The starting design was a nanobody that sat against a helical stretch of ZapA, a bacterial cell division protein, with its CDR2 loop reaching over to neighbouring strands. All structures and binding effects described here are computed predictions, and none was measured in an experiment.

ZapA target: MVELPIGKSLYKITCETSEKEKLLYLAAKLNKRVNELSLSLKNADEKTLLVIAALTLEEELEHNDISEQEDEEKLNEQDMYDAVSENMENIADTIEKLIVKIQNY

Starting nanobody: QVQLQESGGGLVQPGGSLRLSCAASGSSSPILVMGWYRQAPGKQRELVAAIIIDGFAEYADSVKGRFTISRDNAKNTVYLQMNSLKPEDTAVYYCTALYEDRPYPYWGQGTQVTVSS

Predicted structure:
Amino acid sequence: MVELPIGKSLYKITCETSEKEKLLYLAAKLNKRVNELSLSLKNADEKTLLVIAALTLEEELEHNDISEQEDEEKLNEQDMYDAVSENMENIADTIEKLIVKIQNY
Amino acid sequence: QVQLQESGGGLVQPGGSLRLSCAASGSSSPILVMGWYRQAPGKQRELVAAIIIDGFAEYADSVKGRFTISRDNAKNTVYLQMNSLKPEDTAVYYCTALYEDRPYPYWGQGTQVTVSS
Repeated sequence: MVELPIGKSLYKITCETSEKEKLLYLAAKLNKRVNELSLSLKNADEKTLLVIAALTLEEELEHNDISEQEDEEKLNEQDMYDAVSENMENIADTIEKLIVKIQNY
Repeated sequence: QVQLQESGGGLVQPGGSLRLSCAASGSSSPILVMGWYRQAPGKQRELVAAIIIDGFAEYADSVKGRFTISRDNAKNTVYLQMNSLKPEDTAVYYCTALYEDRPYPYWGQGTQVTVSS
């Protein structure tokens, strides 16, 4: 179990102890988005802020996929790109696990 | 070239206290999470505590109520106050830092904590 501070709420998520630090890191990044949105959307409730943050993330993933297609002509596999790609996959896996847990609740 | 420098380890009697420090240098990017792990000989490395940039902290169950993590964001330094130490707290303690602009944690070199009569 880990407690994730996002917006004005504390979200409790079941996880392995080895996942706690990574989830705290992802929550801190998400919280930054939520806080920025809160300044622009002063009357939006937290559920709305989270939905908008998720939609923004989906849009960024779509742009990132387009850039990866343009760069994935196999000219060079740079060590930095390999590291970034691995971390993006880990993030996506974490989000997918959370979606499944939310759906099964 | 990010570097994490740990200090404050040593030998202490059961029931005693130690304070670990870890200073991060080499980048101006914000550090979103700082943490402490520990590894005893023959055991897997385990998370002890972690603290986010806003001050929220998480602890392993085994140290709750005895250990306190804190950070000084101006110095990019994380602390671990360890009270009521037990022999099972004996381990090498490692500092971690997760920077906003990098997808992987940085690790310190470790500092030995030994709790023995």

Residues are numbered sequentially along each chain, without an antibody numbering scheme. The binder's Leu32, Val33, Ile52 and Leu98 covered a helical face formed by ZapA's Glu21, Leu24, Tyr25, Ala28 and Lys29. Binder Tyr37 and Thr96 hydrogen-bonded to Glu21, the CDR3 backbone hydrogen-bonded to Tyr25, and binder Phe56 rested on the strands.

Consider first E100D in CDR3, which was predicted to leave binding about the same. The binder's Glu100 had made a backbone hydrogen bond to ZapA's Tyr25 and a salt bridge with Lys32. The shorter aspartate kept both and added a salt bridge and a backbone hydrogen bond to Lys29. Either acid suited this positive patch, and the change was not kept.

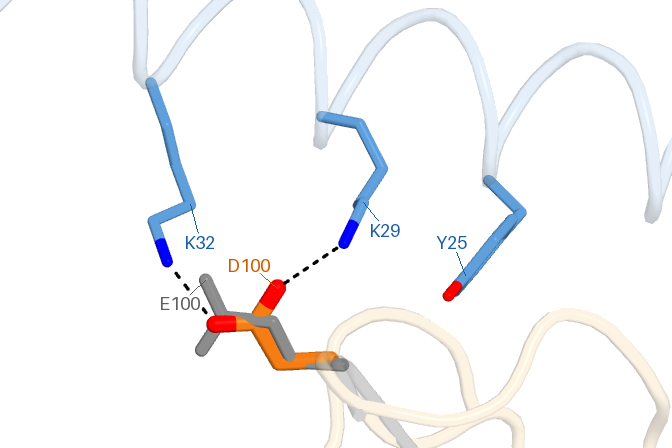
E100D beside ZapA's Tyr25, Lys29 and Lys32, with the old side chain in gray, the new one in orange and target residues in blue. The close-ups each come from a single predicted structure, whose polar contacts are dashed; a bond that most other predictions lack is treated as absent in the text.

Swapping in F56Y/Y59R gave an about equally good predicted binder. In CDR2, Tyr56 preserved the phenylalanine's contacts with ZapA's Glu3, Pro5 and Leu10, and its hydroxyl allowed a hydrogen bond to Glu3. Binder position 59 only grazed ZapA's Lys20 with either side chain. The pair was set aside.

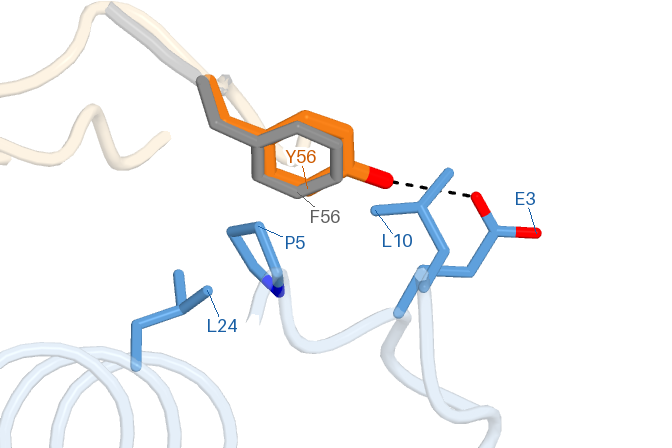
F56Y with ZapA's Glu3, Pro5, Leu10 and Leu24.

As for V33Y in CDR1, the binder ended up far worse in predicted binding. Val33 had nestled against ZapA's Leu24 and Tyr25, whereas the variant could not be placed reliably on the target. A large aromatic ring probably did not fit in the space that valine filled.

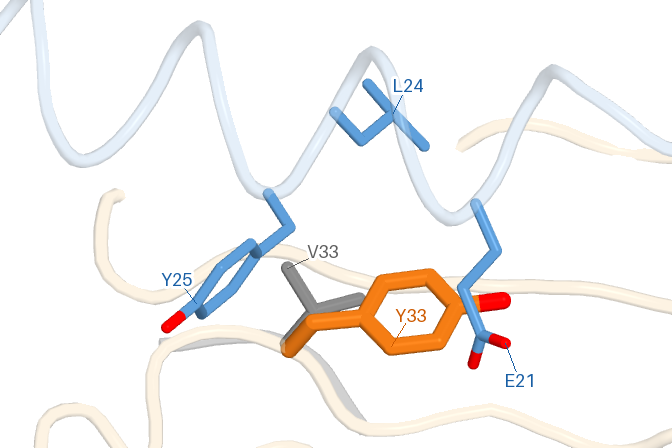
V33Y laid onto the earlier design's pose, with ZapA's Glu21, Leu24 and Tyr25.

As far as modelled binding went, E100Y/R102M was highly detrimental. Both original CDR3 residues had hydrogen-bonded to ZapA's Tyr25 through their backbones, and the variant had no dependable binding position. Removing the acid that paired with ZapA's Lys32 is a plausible cause, but the two changes cannot be separated.

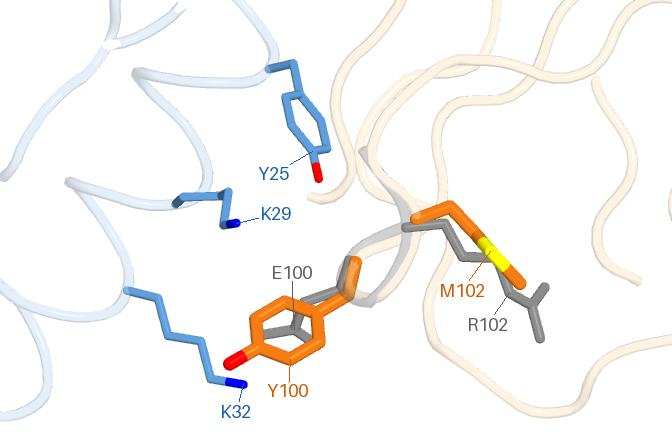
E100Y/R102M laid onto the earlier design's pose, with ZapA's Tyr25, Lys29 and Lys32.

Carrying Y104F, the binder was essentially unchanged in predicted binding. Neither ring at this CDR3 position made lasting contact with ZapA, so the missing hydroxyl apparently mattered little. The starting sequence remained the best design so far.

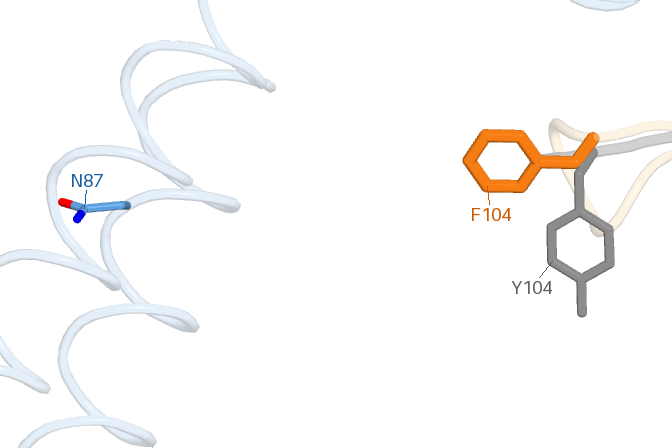
Y104F with ZapA's Asn87.

Consider V33N/P103S, which sharply worsened predicted binding and left no trustworthy model of the complex. Asparagine put a polar amide where valine had met ZapA's Leu24 and Tyr25, while serine replaced a rigid CDR3 proline that had brushed ZapA's Lys22. Poorer hydrophobic packing, a looser loop or both could have been responsible.

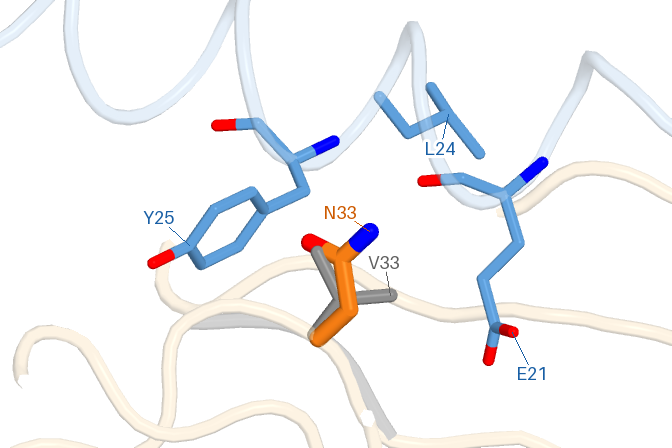
V33N laid onto the earlier design's pose, with ZapA's Glu21, Leu24 and Tyr25.

Swapping in T96H at the base of CDR3 left a weaker predicted binder. Histidine hydrogen-bonded to ZapA's Glu21, as threonine had, and also pressed against it. Elsewhere, however, the binder's framework residue Leu47 lost contact with ZapA's Lys20. The bulkier ring may have nudged the binder out of its seat.

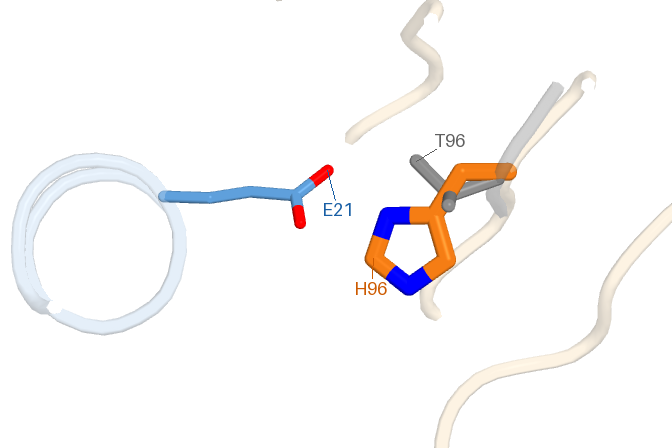
T96H with ZapA's Glu21.

As for E100D/R102F, the binder ended up binding better in the prediction. Asp100 again reached ZapA's Lys29 as well as Lys32, and Phe102 retained the arginine's backbone hydrogen bond to Tyr25. Since E100D alone had been neutral, the gain seems to have needed R102F, either by itself or together with the aspartate. Phenylalanine made no new contact to explain it, though shedding a positive charge near a lysine-rich surface may have helped. This variant became the best design so far, and both changes were carried forward.

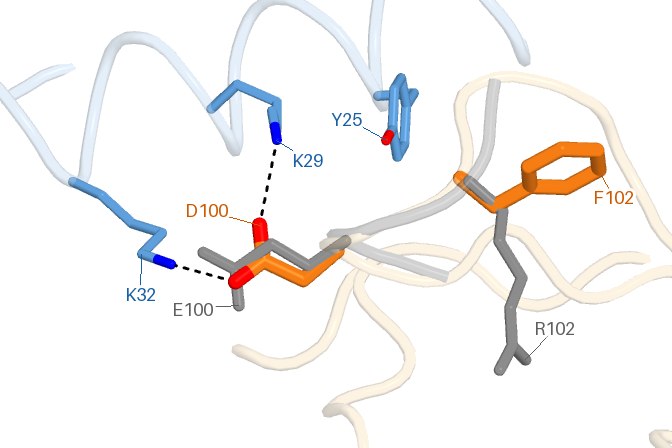
E100D/R102F with ZapA's Tyr25, Lys29 and Lys32.

For predicted binding to ZapA, G35A/F102L was detrimental. In CDR1, Ala35 sat against ZapA's Glu21, which glycine had hardly touched, and Leu102 kept the backbone hydrogen bond to Tyr25. The added methyl may have crowded the glutamate, or the aromatic ring may have been missed, but this variant could not tell those possibilities apart.

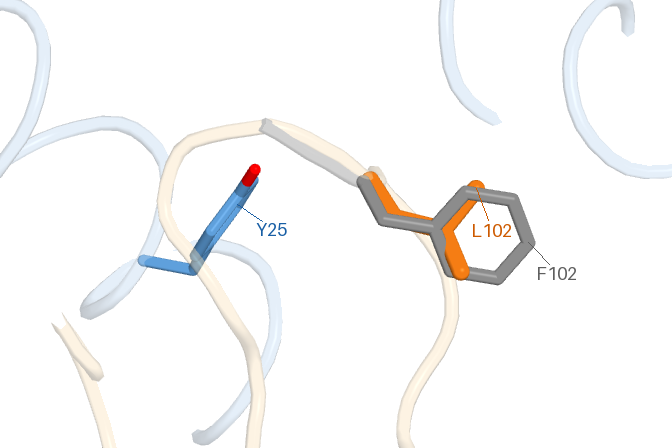
F102L near ZapA's Tyr25, with the old binder laid onto the new pose.

Carrying A50V in CDR2, the binder was about level with the best design so far in predicted binding. Valine made proper contact with ZapA's Glu21 and Leu24, which alanine had only skimmed, and binder Leu47 picked up ZapA's Thr17. Meanwhile binder Val33 lost its contact with Leu24. The gains and the loss may have cancelled, and the change was not adopted.

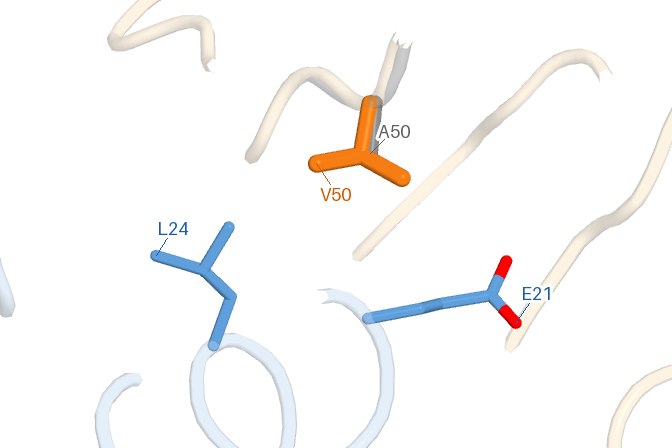
A50V near ZapA's Glu21 and Leu24, with the old binder laid onto the new pose.

Consider E58D in CDR2, which improved predicted binding. In the best design so far, Glu58 had touched ZapA's Val2 and Leu24, hydrogen-bonded to the backbone of Glu3 and formed a salt bridge with Lys20. It had also held its negative charge close to that of Glu3. Aspartate, shorter by one carbon, kept only the salt bridge. Relief from the repulsion seems to have outweighed the lost contacts, a reminder that a longer list of interactions is not always better. E58D was carried forward.

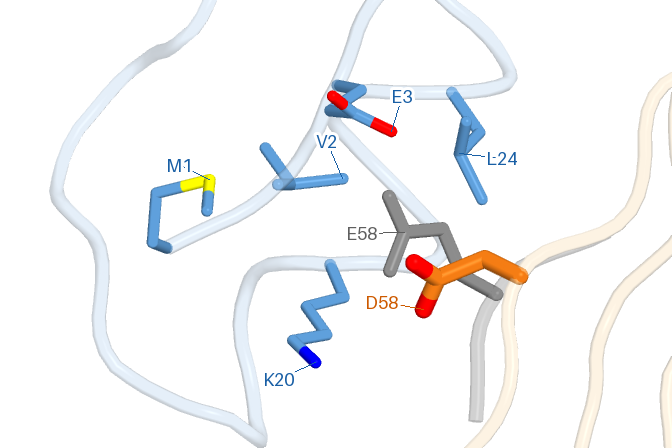
E58D with ZapA's Met1, Val2, Glu3, Lys20 and Leu24.

Swapping in L32E/D54N produced a much weaker predicted binder. In CDR1, Leu32 had lain across ZapA's Tyr25, Ala28 and Lys29. Glutamate kept only Tyr25 of these and formed a salt bridge with Lys32, while binder Asp100 lost its own bridge to Lys29. Position 54 in CDR2 stayed at the fringe of ZapA's Asn31. Trading hydrophobic cover for a charge looks the likelier problem, although D54N may have contributed.

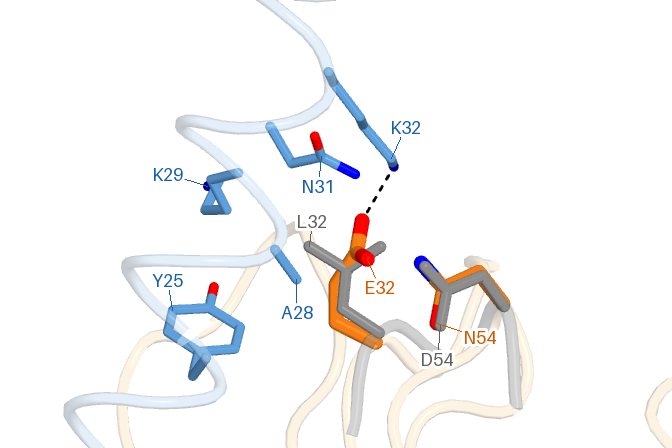
L32E/D54N with ZapA's Tyr25, Ala28, Lys29, Asn31 and Lys32.

As for P103S on its own, the binder ended up with worse predicted binding. By now the backbone of Pro103 was hydrogen-bonding to ZapA's Lys22, and serine did the same. The contacts therefore did not explain the drop. Proline restricts backbone rotation, so it may have been holding CDR3 in a shape suited to the helix.

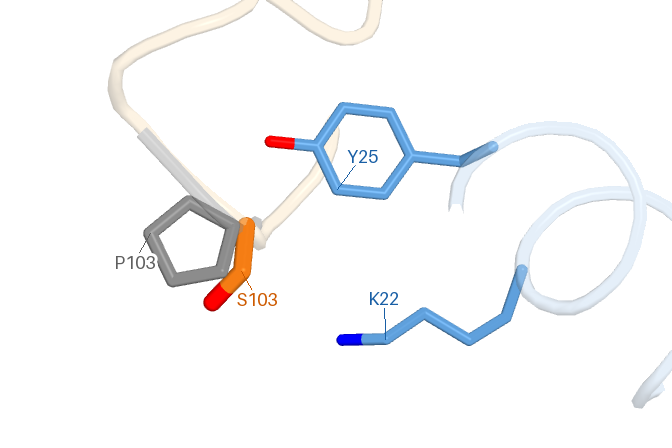
P103S with ZapA's Lys22 and Tyr25.

Where computed binding was concerned, Y99L was detrimental too. Tyrosine and leucine both hydrogen-bonded to ZapA's Tyr25 through the backbone, so the interface offered no direct explanation. The ring may have supported the CDR3 loop from within the binder.

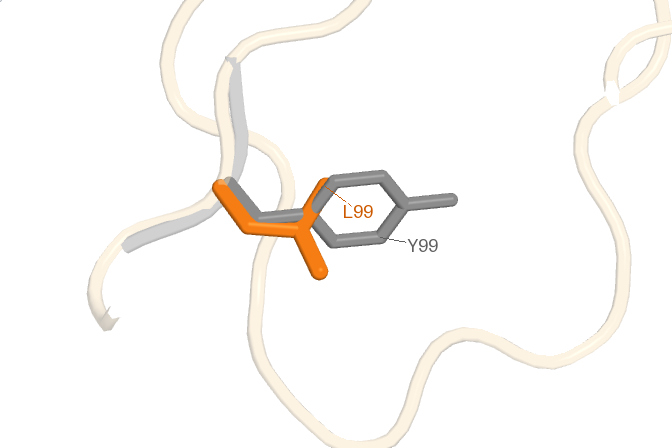
Y99L, with no target residue close enough to be drawn.

Carrying T96V, the binder was severely impaired in predicted binding relative to the best design so far. Valine is nearly the same size and shape as threonine, but has a methyl in place of the hydroxyl. The hydrogen bond to ZapA's Glu21 disappeared, leaving only a glancing contact. A carboxylate covered by a binder needs polar partners to replace the water it loses, which probably explains the size of the penalty.

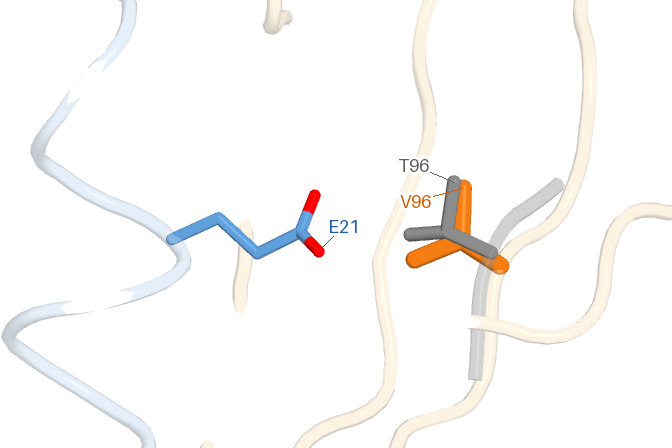
T96V with ZapA's Glu21.

Consider F56V, which worsened predicted binding. The binder's phenylalanine had spanned ZapA's Glu3, Pro5 and Leu10, while valine reached only Pro5. Together with the tolerance of tyrosine in an earlier variant, this suggested that the patch on the strands needs a broad side chain to cover it.

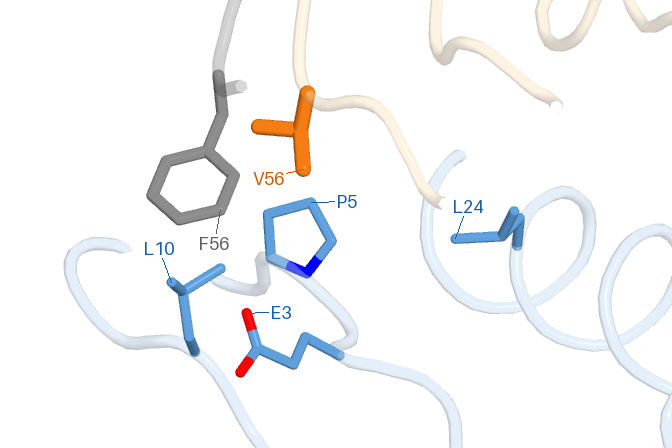
F56V with ZapA's Glu3, Pro5, Leu10 and Leu24.

Swapping in P103V also left a weaker predicted binder, although the backbone hydrogen bond to ZapA's Lys22 survived. A polar and a hydrophobic replacement had now both fallen short with that contact intact, which supports the idea that proline mattered for the shape of the loop.

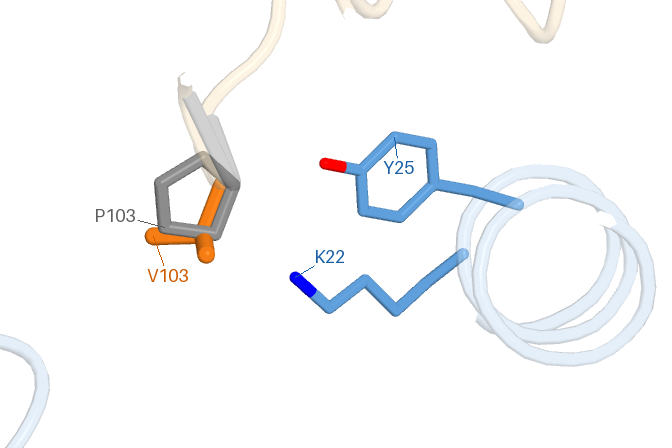
P103V near ZapA's Lys22 and Tyr25, with the old binder laid onto the new pose.

As for D101E in CDR3, the binder ended up binding worse in the model. Aspartate had made no persistent contact with ZapA, and the longer glutamate merely brushed Tyr25. The contacts leave this result unexplained, though aspartate often stabilizes turns and may have done so here.

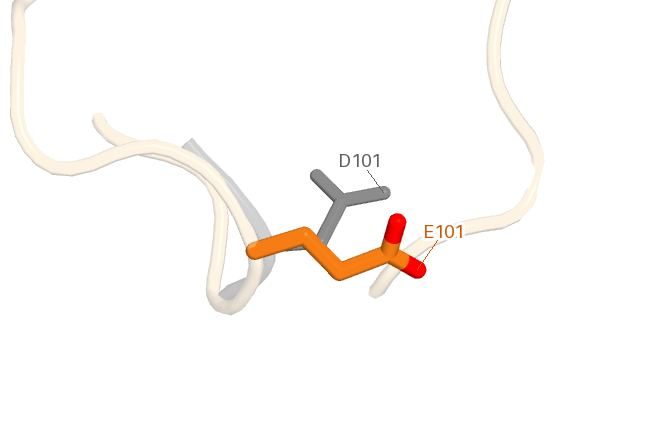
D101E with the old binder laid onto the new pose and no target residue close enough to be drawn.

As far as predicted binding went, A50L was beneficial. Alanine had only just reached ZapA's Leu24, whereas leucine settled against Lys20, Glu21 and Leu24, and binder Leu47 gained contact with Thr17. Unlike valine in the same position, it did so without costing binder Val33 its hold on Leu24. Leucine branches farther from the backbone and probably filled the gap more comfortably, although the valine had been tested before E58D was in place. The change was kept.

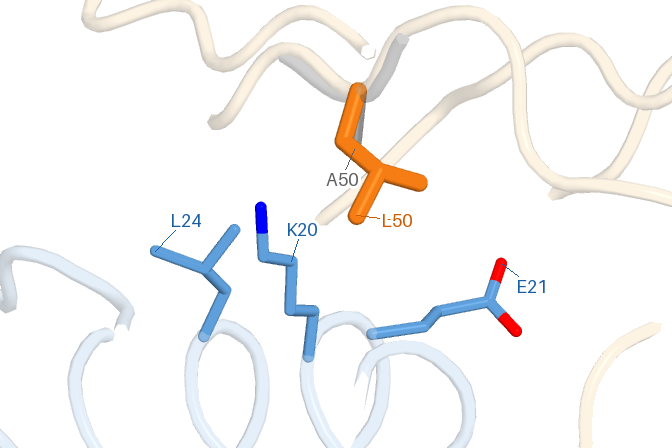
A50L with ZapA's Lys20, Glu21 and Leu24.

That last variant was the best overall, differing from the start by A50L/E58D/E100D/R102F. It was predicted to bind far better than the starting design, with moderate confidence in the modelled interface.

Final nanobody: QVQLQESGGGLVQPGGSLRLSCAASGSSSPILVMGWYRQAPGKQRELVALIIIDGFADYADSVKGRFTISRDNAKNTVYLQMNSLKPEDTAVYYCTALYDDFPYPYWGQGTQVTVSS

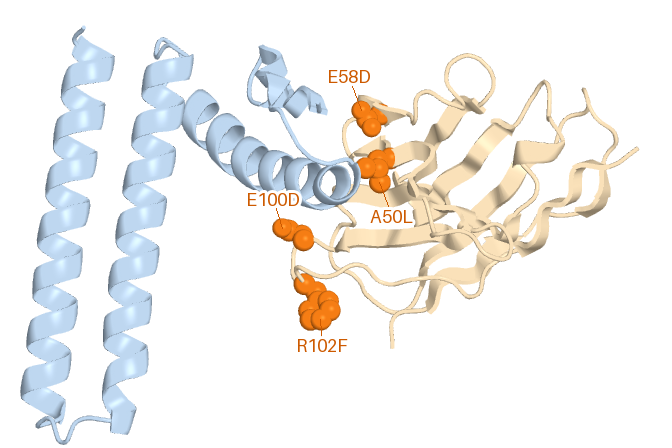
The whole final complex, with ZapA in pale blue, the binder in pale orange and the side chains that differ from the start as orange spheres.

The predictions favor a binder that covers ZapA's helix around Leu24, Tyr25 and Ala28 with well-fitted hydrophobic side chains: leucine at binder positions 32, 50 and 98, a compact valine at 33 and isoleucine at 52. They also favor an aromatic ring at 56, lying over ZapA's Pro5 and Leu10. Within this mostly greasy surface, ZapA's Glu21 wants hydrogen-bond partners, supplied by the binder's Tyr37 and a small, polar Thr96.

Around the edges, the predictions favor acids facing ZapA's lysines. An aspartate at binder position 58 reaches Lys20 while staying clear of Glu3, and an acid at 100 serves the Lys29 and Lys32 patch. CDR3 meets ZapA's Tyr25 and Lys22 largely through its backbone, yet did best with Tyr99, Asp101, Phe102 and Pro103, perhaps because they set its shape.

The changes to avoid, by these predictions, are bulk at binder positions 33 or 96, loss of the hydroxyl at 96, a small side chain at 56 and replacement of Pro103. Polar or charged residues at 32 and 33, and removal of the acid at 100, also look risky, though each was seen only alongside another change.